A binder for this 2Fe-2S ferredoxin-type domain-containing protein from Actinomycetes faces a problem of mixed chemistry. The site is built largely of loops, where aromatic rings and small greasy side chains lie among charged groups and exposed backbone. Burying the greasy parts is favorable, but each polar group that loses its water needs a new partner.

The target sequence is: MRVEPLGVTIEVSPGETLIEAAWREGFDWPTVCYGQAQCAVCHVRVLDGVENLAPPESEEGDAIRTLLGARAGRLGEIRLACRLEVTGGAVVEKRGVRRS

The binder is a nanobody (VHH), starting from: QVQLVESGGGLVQAGGSLRLSCAASGFTSDDPAMGWYRQAPGKQRELVAAIDWDDETLYADFVEGRFTISRGNAKNTVYLQMNSLSVEDTAVYYCATVYFNPYGEREQYWGQGTQVTVSS

In silico complex, binder last:
Amino acid sequence: MRVEPLGVTIEVSPGETLIEAAWREGFDWPTVCYGQAQCAVCHVRVLDGVENLAPPESEEGDAIRTLLGARAGRLGEIRLACRLEVTGGAVVEKRGVRRS
Amino acid sequence: QVQLVESGGGLVQAGGSLRLSCAASGFTSDDPAMGWYRQAPGKQRELVAAIDWDDETLYADFVEGRFTISRGNAKNTVYLQMNSLSVEDTAVYYCATVYFNPYGEREQYWGQGTQVTVSS
Repeated sequence: MRVEPLGVTIEVSPGETLIEAAWREGFDWPTVCYGQAQCAVCHVRVLDGVENLAPPESEEGDAIRTLLGARAGRLGEIRLACRLEVTGGAVVEKRGVRRS
Repeated sequence: QVQLVESGGGLVQAGGSLRLSCAASGFTSDDPAMGWYRQAPGKQRELVAAIDWDDETLYADFVEGRFTISRGNAKNTVYLQMNSLSVEDTAVYYCATVYFNPYGEREQYWGQGTQVTVSS
């Protein structure tokens, strides 16, 4: 998984979410709900490789719709890093990701 | 030790405004992502607004442009400017963040809350 604009690669293990992998590899990822899919602060825009992302379950889809609303339509494909599992290579955009 | 303290709540007439403040202490040098939640009696706590350390903001749909979250310079303080208040905004408002505990693990911290009451 490549993360822009920071330009880093994060290795997401099977069964691990993107935010968990980021924390394990020493990155800070914005959140206020601690990955509970209640705040959508962790959201990313998928730039490439959507076919290599596990499809969102209803909890993630509901949070995106409720908290991002019309903004989700403007941002293209939106996922929550606290629910995003990866099956292959992909590229996401998230401002505010930083090394811890 | 991380502490969050809300202030600025009170009684206001519908159509009025309030400004909430959340002062955070015990953080090191980084400005954390911070959010405002609210809880009305008998309801679940819900996100109102959030701001990250790059000042990117997020608002719940029910805010409808009436509230603005902002961060103070050089302080771990966030504000919630609440305009065009209605009775449905009556709730206890909490600030929250995720930060590191002494063992290096991420943990969610909450303030004690400040009451906002909107009368018609």

Numbering runs sequentially along each chain, without an antibody scheme. All structures and binding outcomes here are computed estimates, and none has been measured. Each mutant is made from the current lead, the best design so far, and compared with it.

## Mutant 1: Three changes in CDR3

What happens with phenylalanine in place of Val98, serine in place of Tyr103 and proline in place of Arg106?

Prediction: The mutant ranks worse, so the starting design stays. In that design, Val98 rests on the target's Thr31, Val32 and Tyr34, Arg106 reaches target Trp23, Phe27, Asp28 and Tyr34, and Tyr103 has no lasting contact. The mutant cannot be placed reliably on the target, and no single mutation can be blamed.

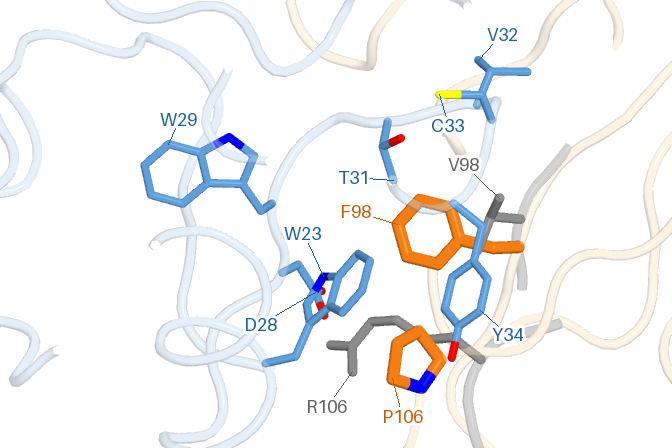
Proline in place of Arg106 and phenylalanine in place of Val98, with old side chains gray, new ones orange and target residues, including Trp23, Val32 and Tyr34, blue. These views use one predicted model apiece and draw its polar contacts as dashes; the text counts only contacts that most of the models share.

## Mutant 2: Position 106

What does proline in place of Arg106 do alone?

Prediction: Predicted affinity is far higher, and this becomes the current lead. Arginine's salt bridge to target Asp28 and hydrogen bond to the Phe27 backbone disappear. Proline still lies against target Trp23 and Tyr34 and keeps the backbone hydrogen bond to Tyr34. Binder Phe100 now settles on target Trp23, Asp28 and Trp29, although binder Leu47 and Trp53 lose some contacts. Proline may stiffen CDR3 while making room for the phenylalanine.

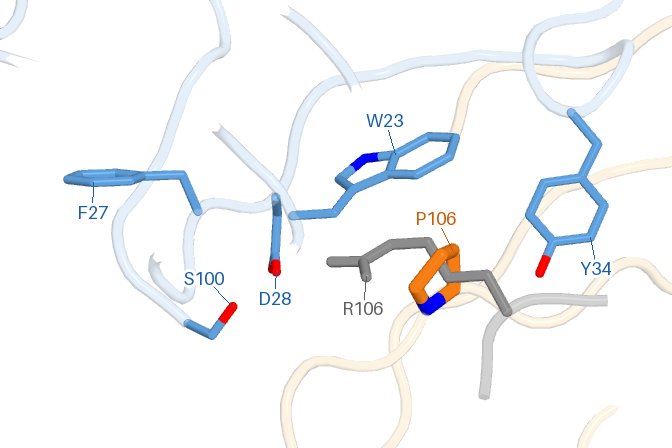
Proline in place of Arg106, beside target Trp23, Phe27, Asp28 and Tyr34.

## Mutant 3: One change in each CDR

How about tryptophan in place of Asp30, histidine in place of Trp53 and methionine in place of Pro106?

Prediction: This is predicted to bind far worse and is dropped. In the lead, Asp30 only grazes target Arg98, but Trp53 covers target Pro30, Arg95 and Gly96, and Pro106 sits on two aromatic rings. Disturbing both patches may be too much, though the mutant's placement is too uncertain to tell.

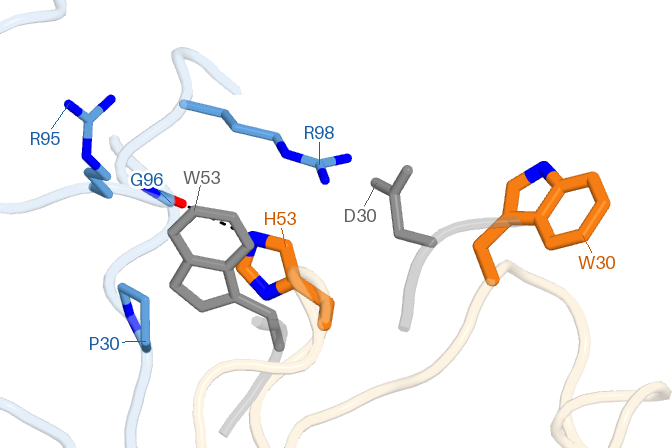
Histidine in place of Trp53 and tryptophan in place of Asp30, with target Pro30, Arg95, Gly96 and Arg98.

## Mutant 4: Position 50

Does serine in place of Ala50 matter?

Prediction: Predicted binding is sharply reduced, so alanine stays. This CDR2 methyl group lightly touches target Val32 and Val41, and with serine no dependable complex emerges. A hydroxyl beside two valines may lose its water without finding a partner.

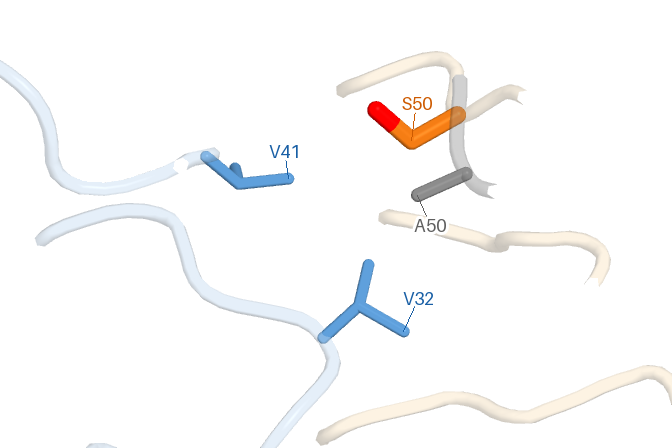
Serine in place of Ala50, near target Val32 and Val41.

## Mutant 5: Positions 34, 55 and 100

What comes of isoleucine in place of Met34, glycine in place of Asp55 and arginine in place of Phe100?

Prediction: The mutant ranks about the same and is not kept. Position 34 still brushes target Val32, and position 55 has no stable contact. Where Phe100 lay on target Trp23, Asp28 and Trp29, arginine retains Trp23, forms a salt bridge with Asp28, and hydrogen-bonds to target Ser100 and the backbones of Trp23 and Phe27. Binder Tyr37 and Trp53 gain hydrogen bonds while Pro106 loses its own, so the changes may cancel.

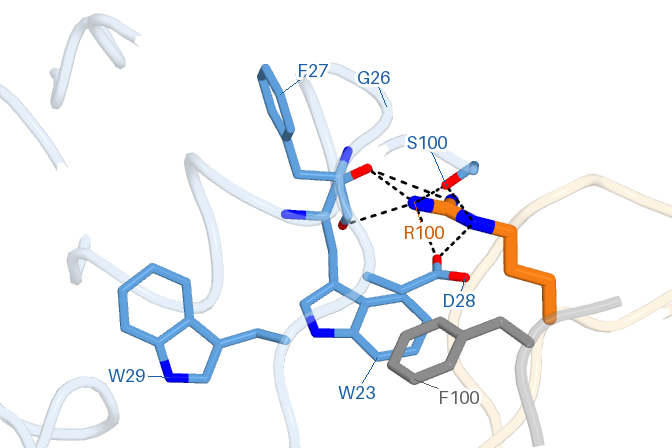
Arginine in place of Phe100, among target Trp23, Phe27, Asp28 and Ser100.

## Mutant 6: Position 34

And isoleucine in place of Met34 by itself?

Prediction: Predicted binding is essentially unchanged, and the lead stands. Both hydrophobic side chains at this CDR1 position make only glancing contact with target Val32.

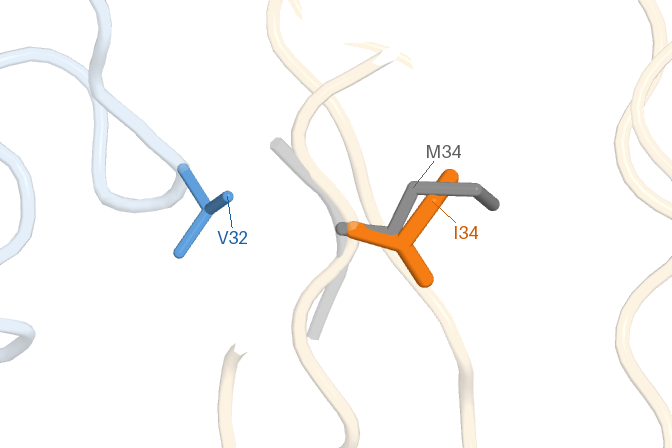
Isoleucine in place of Met34, near target Val32.

## Mutant 7: Positions 34, 57 and 106

What follows from valine in place of Met34, aspartate in place of Thr57 and asparagine in place of Pro106?

Prediction: By the model, this is far less likely to bind, and it is set aside. In the lead, Met34 skims target Val32, Thr57 has a backbone hydrogen bond to target Arg71, and Pro106 meets target Trp23 and Tyr34. Polar asparagine may suit those rings poorly, but with three mutations and no trustworthy structure, the cause stays open.

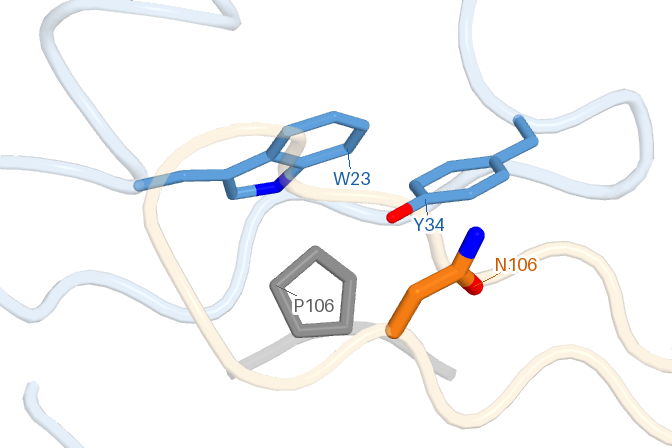
Asparagine in place of Pro106, laid onto the lead's pose beside target Trp23 and Tyr34.

## Mutant 8: Position 56

How does tyrosine in place of Glu56 fare?

Prediction: Predicted affinity is lower, so glutamate remains. This CDR2 residue forms a salt bridge with target Arg71, whereas tyrosine leans on target His43 and Arg71. The new packing apparently does not repay the lost charge pair.

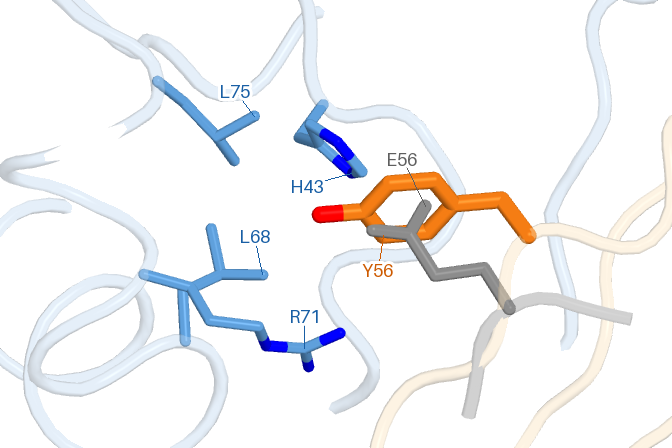
Tyrosine in place of Glu56, with target His43, Leu68, Arg71 and Leu75.

## Mutant 9: Position 53

What about glutamate in place of Trp53?

Prediction: It is predicted to bind worse and is not adopted. Tryptophan spreads from CDR2 across target Pro30, Arg95 and Gly96 and hydrogen-bonds to the Arg95 backbone. Glutamate keeps only Pro30. Despite the nearby arginines, this patch seems to favor a broad ring over a negative charge.

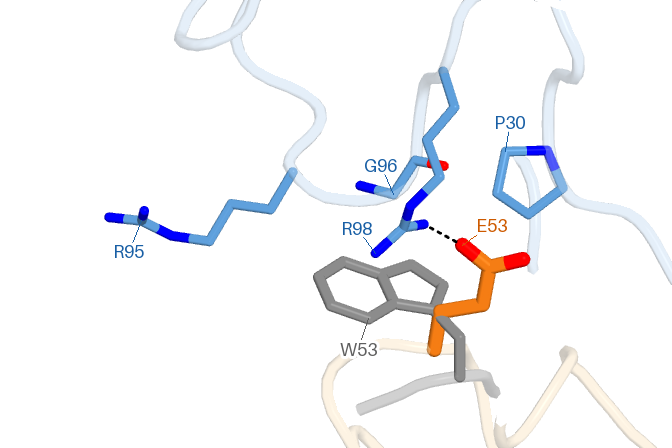
Glutamate in place of Trp53, facing target Pro30, Arg95, Gly96 and Arg98.

## Mutant 10: Positions 53, 98 and 100

What is the effect of tyrosine in place of Trp53, alanine in place of Val98 and arginine in place of Phe100?

Prediction: The combination ranks far worse and is discarded. Tyrosine touches target Asp28, Pro30, Gly96 and Arg98 but lacks tryptophan's hydrogen bond to Arg95. Alanine no longer reaches target Val32. Arginine exchanges aromatic packing for a salt bridge to target Asp28 and a hydrogen bond to the Trp23 backbone. Binder Asp54 and Glu56 also gain polar contacts, so lost packing may outweigh several new polar links.

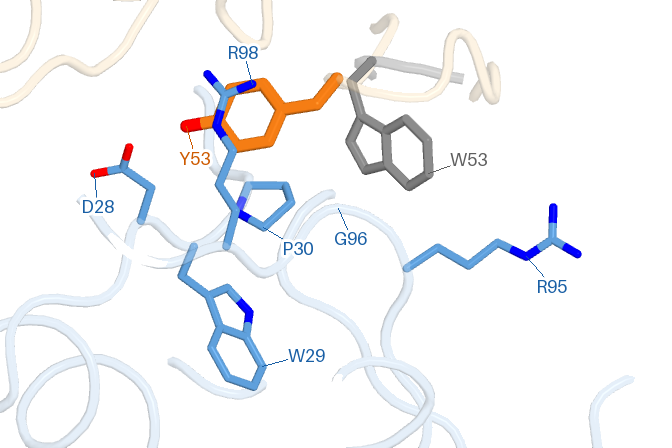
Tyrosine in place of Trp53, with target Asp28, Pro30, Gly96 and Arg98.

## Mutant 11: Position 100

What does isoleucine in place of Phe100 do?

Prediction: Predicted affinity is far lower, and phenylalanine stays. Its ring presses on target Trp23, Asp28 and Trp29, while isoleucine scarcely reaches the first two. Binder Leu47 and Trp53 pick up contacts, yet these do not compensate. Hydrophobicity alone seems insufficient here; reach and a flat face probably matter too.

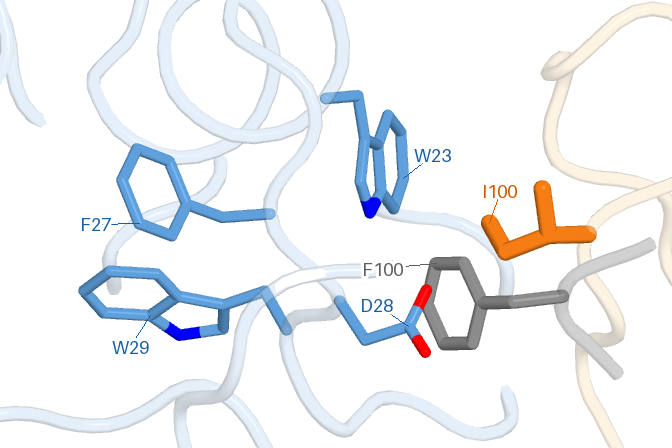
Isoleucine in place of Phe100, near target Trp23, Asp28 and Trp29.

## Mutant 12: Position 96

Does isoleucine in place of Ala96 change anything?

Prediction: Predicted binding is about level, so the lead keeps alanine. At the base of CDR3, isoleucine turns a faint touch on target Val32 into real packing. Binder Tyr37 meanwhile leaves that valine and hydrogen-bonds to target Gln38, so one contact may simply replace another.

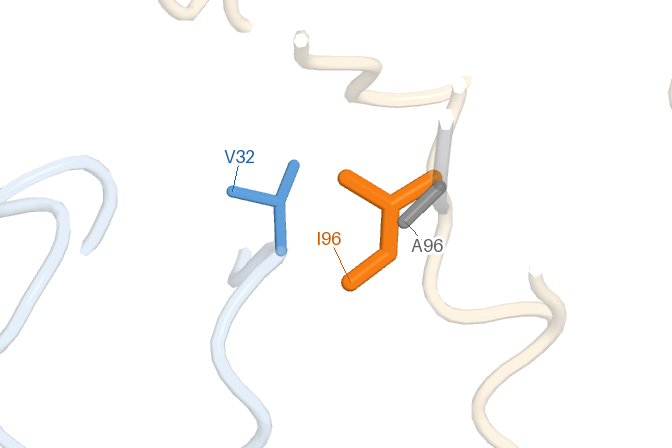
Isoleucine in place of Ala96, beside target Val32.

## Mutant 13: Position 32

What happens with leucine in place of Pro32?

Prediction: It ranks about the same and is not carried forward. Neither side chain at this CDR1 position holds a contact with the target.

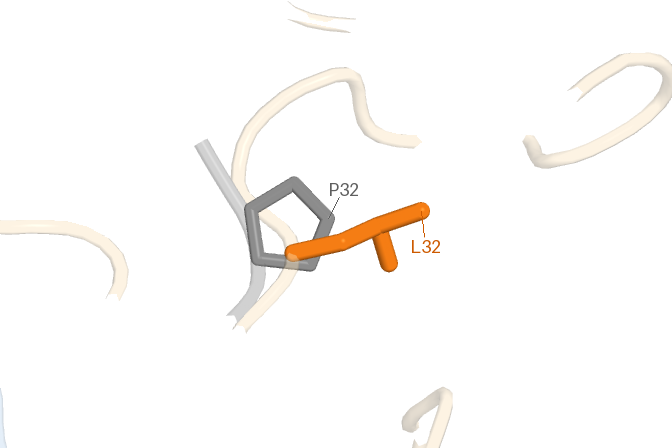
Leucine in place of Pro32, with no target residue close enough to draw.

## Mutant 14: Positions 30, 104 and 106

How about glycine in place of Asp30, arginine in place of Gly104 and leucine in place of Pro106?

Prediction: Predicted binding is greatly reduced, and the lead holds. Position 30 still grazes target Arg98, and leucine reproduces proline's contacts. Gly104 lightly touches target Asp28 and Ser100, whereas arginine lies on target Gly26. Target Trp29 loses binder Phe100 and gains Trp53. A change in CDR3 shape is plausible, but no mutation is isolated.

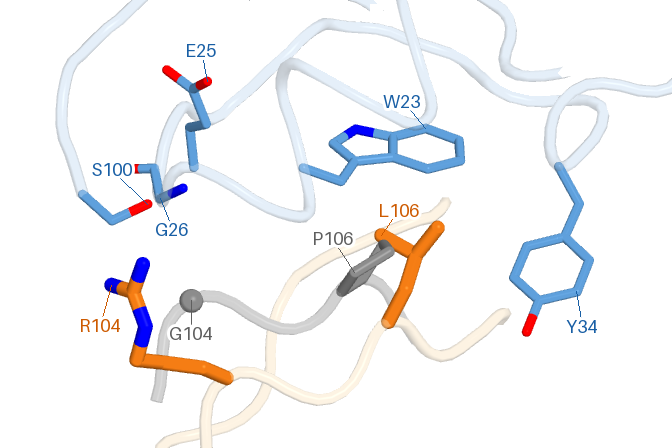
Leucine in place of Pro106 and arginine in place of Gly104, with target Trp23, Gly26 and Tyr34.

## Mutant 15: Position 104

What comes of asparagine in place of Gly104?

Prediction: The mutant is predicted to bind far worse, so glycine remains. The model finds no convincing arrangement for it. Glycine's slight contacts with target Asp28 and Ser100 hardly explain so large a loss; the loop may need its backbone freedom or small size.

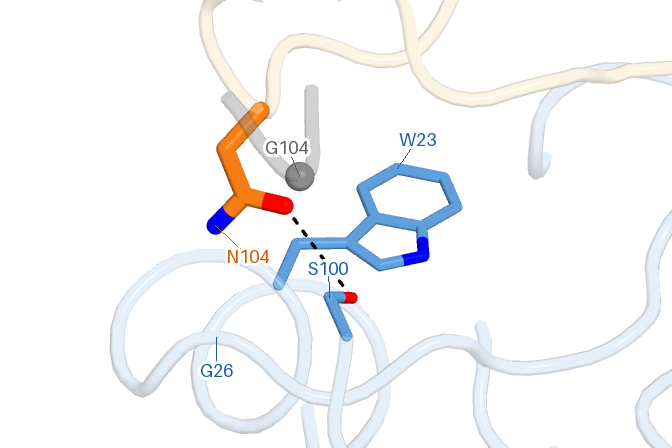
Asparagine in place of Gly104, near target Trp23, Gly26 and Ser100.

## Mutant 16: Positions 32, 98 and 100

What about tyrosine in place of Pro32, phenylalanine in place of Val98 and arginine in place of Phe100?

Prediction: This ranks far worse and is dropped. Position 32 remains without a stable contact. Phe98 gains target Trp23 but loses Val32, and arginine again swaps ring packing for polar bonds. Binder Asp31 and Trp53 gain contacts, while Leu58 loses target Val41. All three mutants that replace Val98 rank lower, which suggests valine fits well, though it is never changed alone.

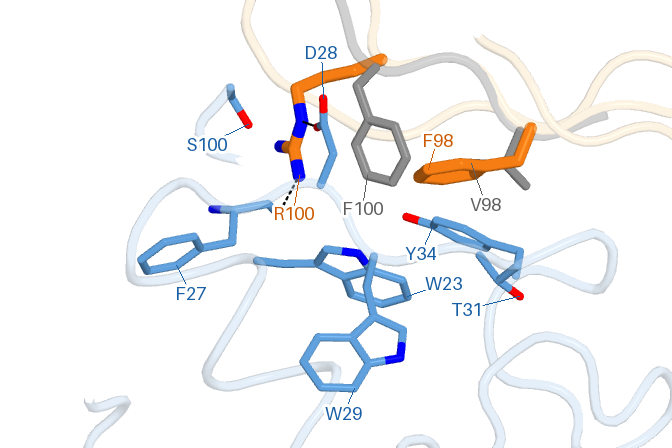
Arginine in place of Phe100 and phenylalanine in place of Val98, among target Trp23, Asp28, Thr31 and Tyr34.

## Mutant 17: Position 35

How does leucine in place of Gly35 fare?

Prediction: It is far less likely to bind, by the model, and glycine is retained. Gly35 just meets target Val32, and the mutant has no reliable placement. Leucine may fill the space that this valine needs.

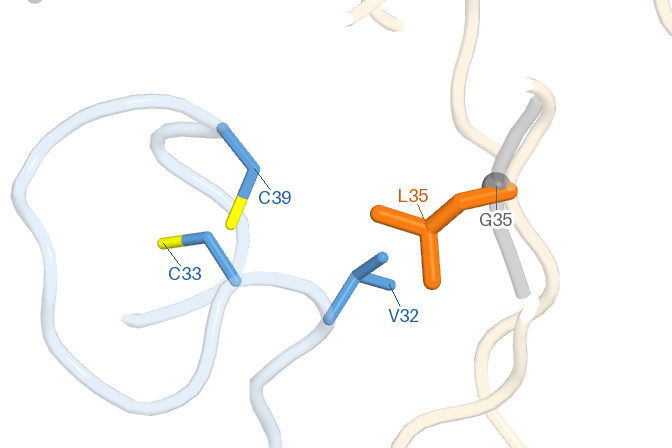
Leucine in place of Gly35, laid onto the lead's pose with target Val32, Cys33 and Cys39.

## Mutant 18: Positions 29, 32 and 105

What follows from tyrosine in place of Ser29, leucine in place of Pro32 and leucine in place of Glu105?

Prediction: Predicted binding is improved, and all three mutations enter the current lead. None of the old residues has a lasting target contact. Afterward, Tyr29 in CDR1 brushes target Arg98, and the leucines still have none. These contacts do little to explain the gain. Leu32 was neutral alone, and the other two cannot be separated.

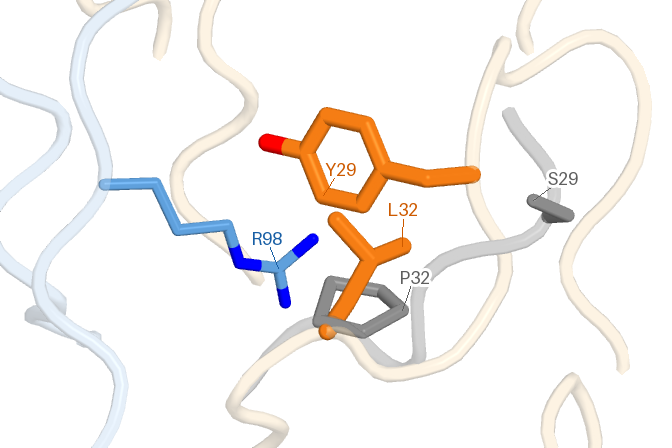
Tyrosine in place of Ser29 and leucine in place of Pro32, with target Arg98.

## Mutant 19: Position 34 in a new background

What does isoleucine in place of Met34 do in this lead?

Prediction: It is predicted to bind better and is kept. Both side chains only skim target Val32, just as in Mutant 6, where the mutation was neutral. The contacts offer no reason for the difference; isoleucine may support the altered CDR1 from within.

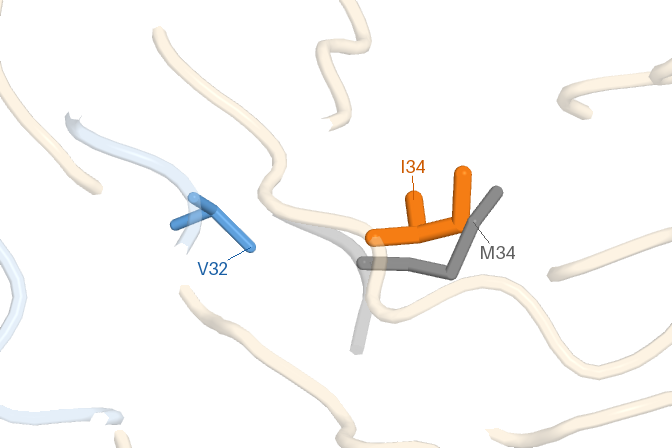
Isoleucine in place of Met34, next to target Val32.

## What this target wants

The best design overall is Mutant 19, carrying Tyr29, Leu32, Ile34, Leu105 and Pro106. It ranks far better than the start, and its interface is predicted with confidence.

Its sequence is: QVQLVESGGGLVQAGGSLRLSCAASGFTYDDLAIGWYRQAPGKQRELVAAIDWDDETLYADFVEGRFTISRGNAKNTVYLQMNSLSVEDTAVYYCATVYFNPYGLPEQYWGQGTQVTVSS

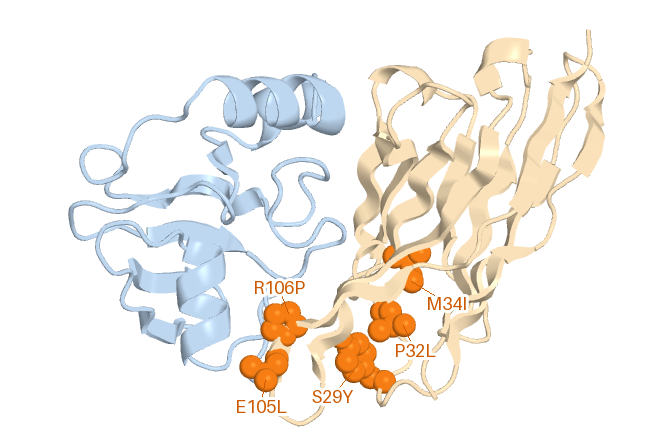
The whole final complex, with the target pale blue, the binder pale orange and side chains that differ from the start as orange spheres.

The predictions favor a CDR3 that covers the target's aromatic patch. Binder Phe100 lays a flat ring on target Trp23, Asp28 and Trp29, Pro106 meets target Trp23 and Tyr34, and Val98 fits against target Thr31, Val32 and Tyr34. In CDR2, they favor a broad ring at 53, over target Pro30 and Gly96, and a negative charge at 56, opposite target Arg71. Binder Tyr37, Leu47 and Leu58 add hydrophobic packing, while Asp31, Asp54, Thr57 and Asp61 add polar links, though none is varied alone.

The predictions argue against a hydroxyl at binder position 50, bulk at Gly35 or Gly104, and trading away the rings at 53 and 100. Extra salt bridges and hydrogen bonds bring no predicted gain in the mutants where they displace packing. With that core preserved, the model favors tuning residues at the edge of the interface, where a mutation's value can depend on its neighbors.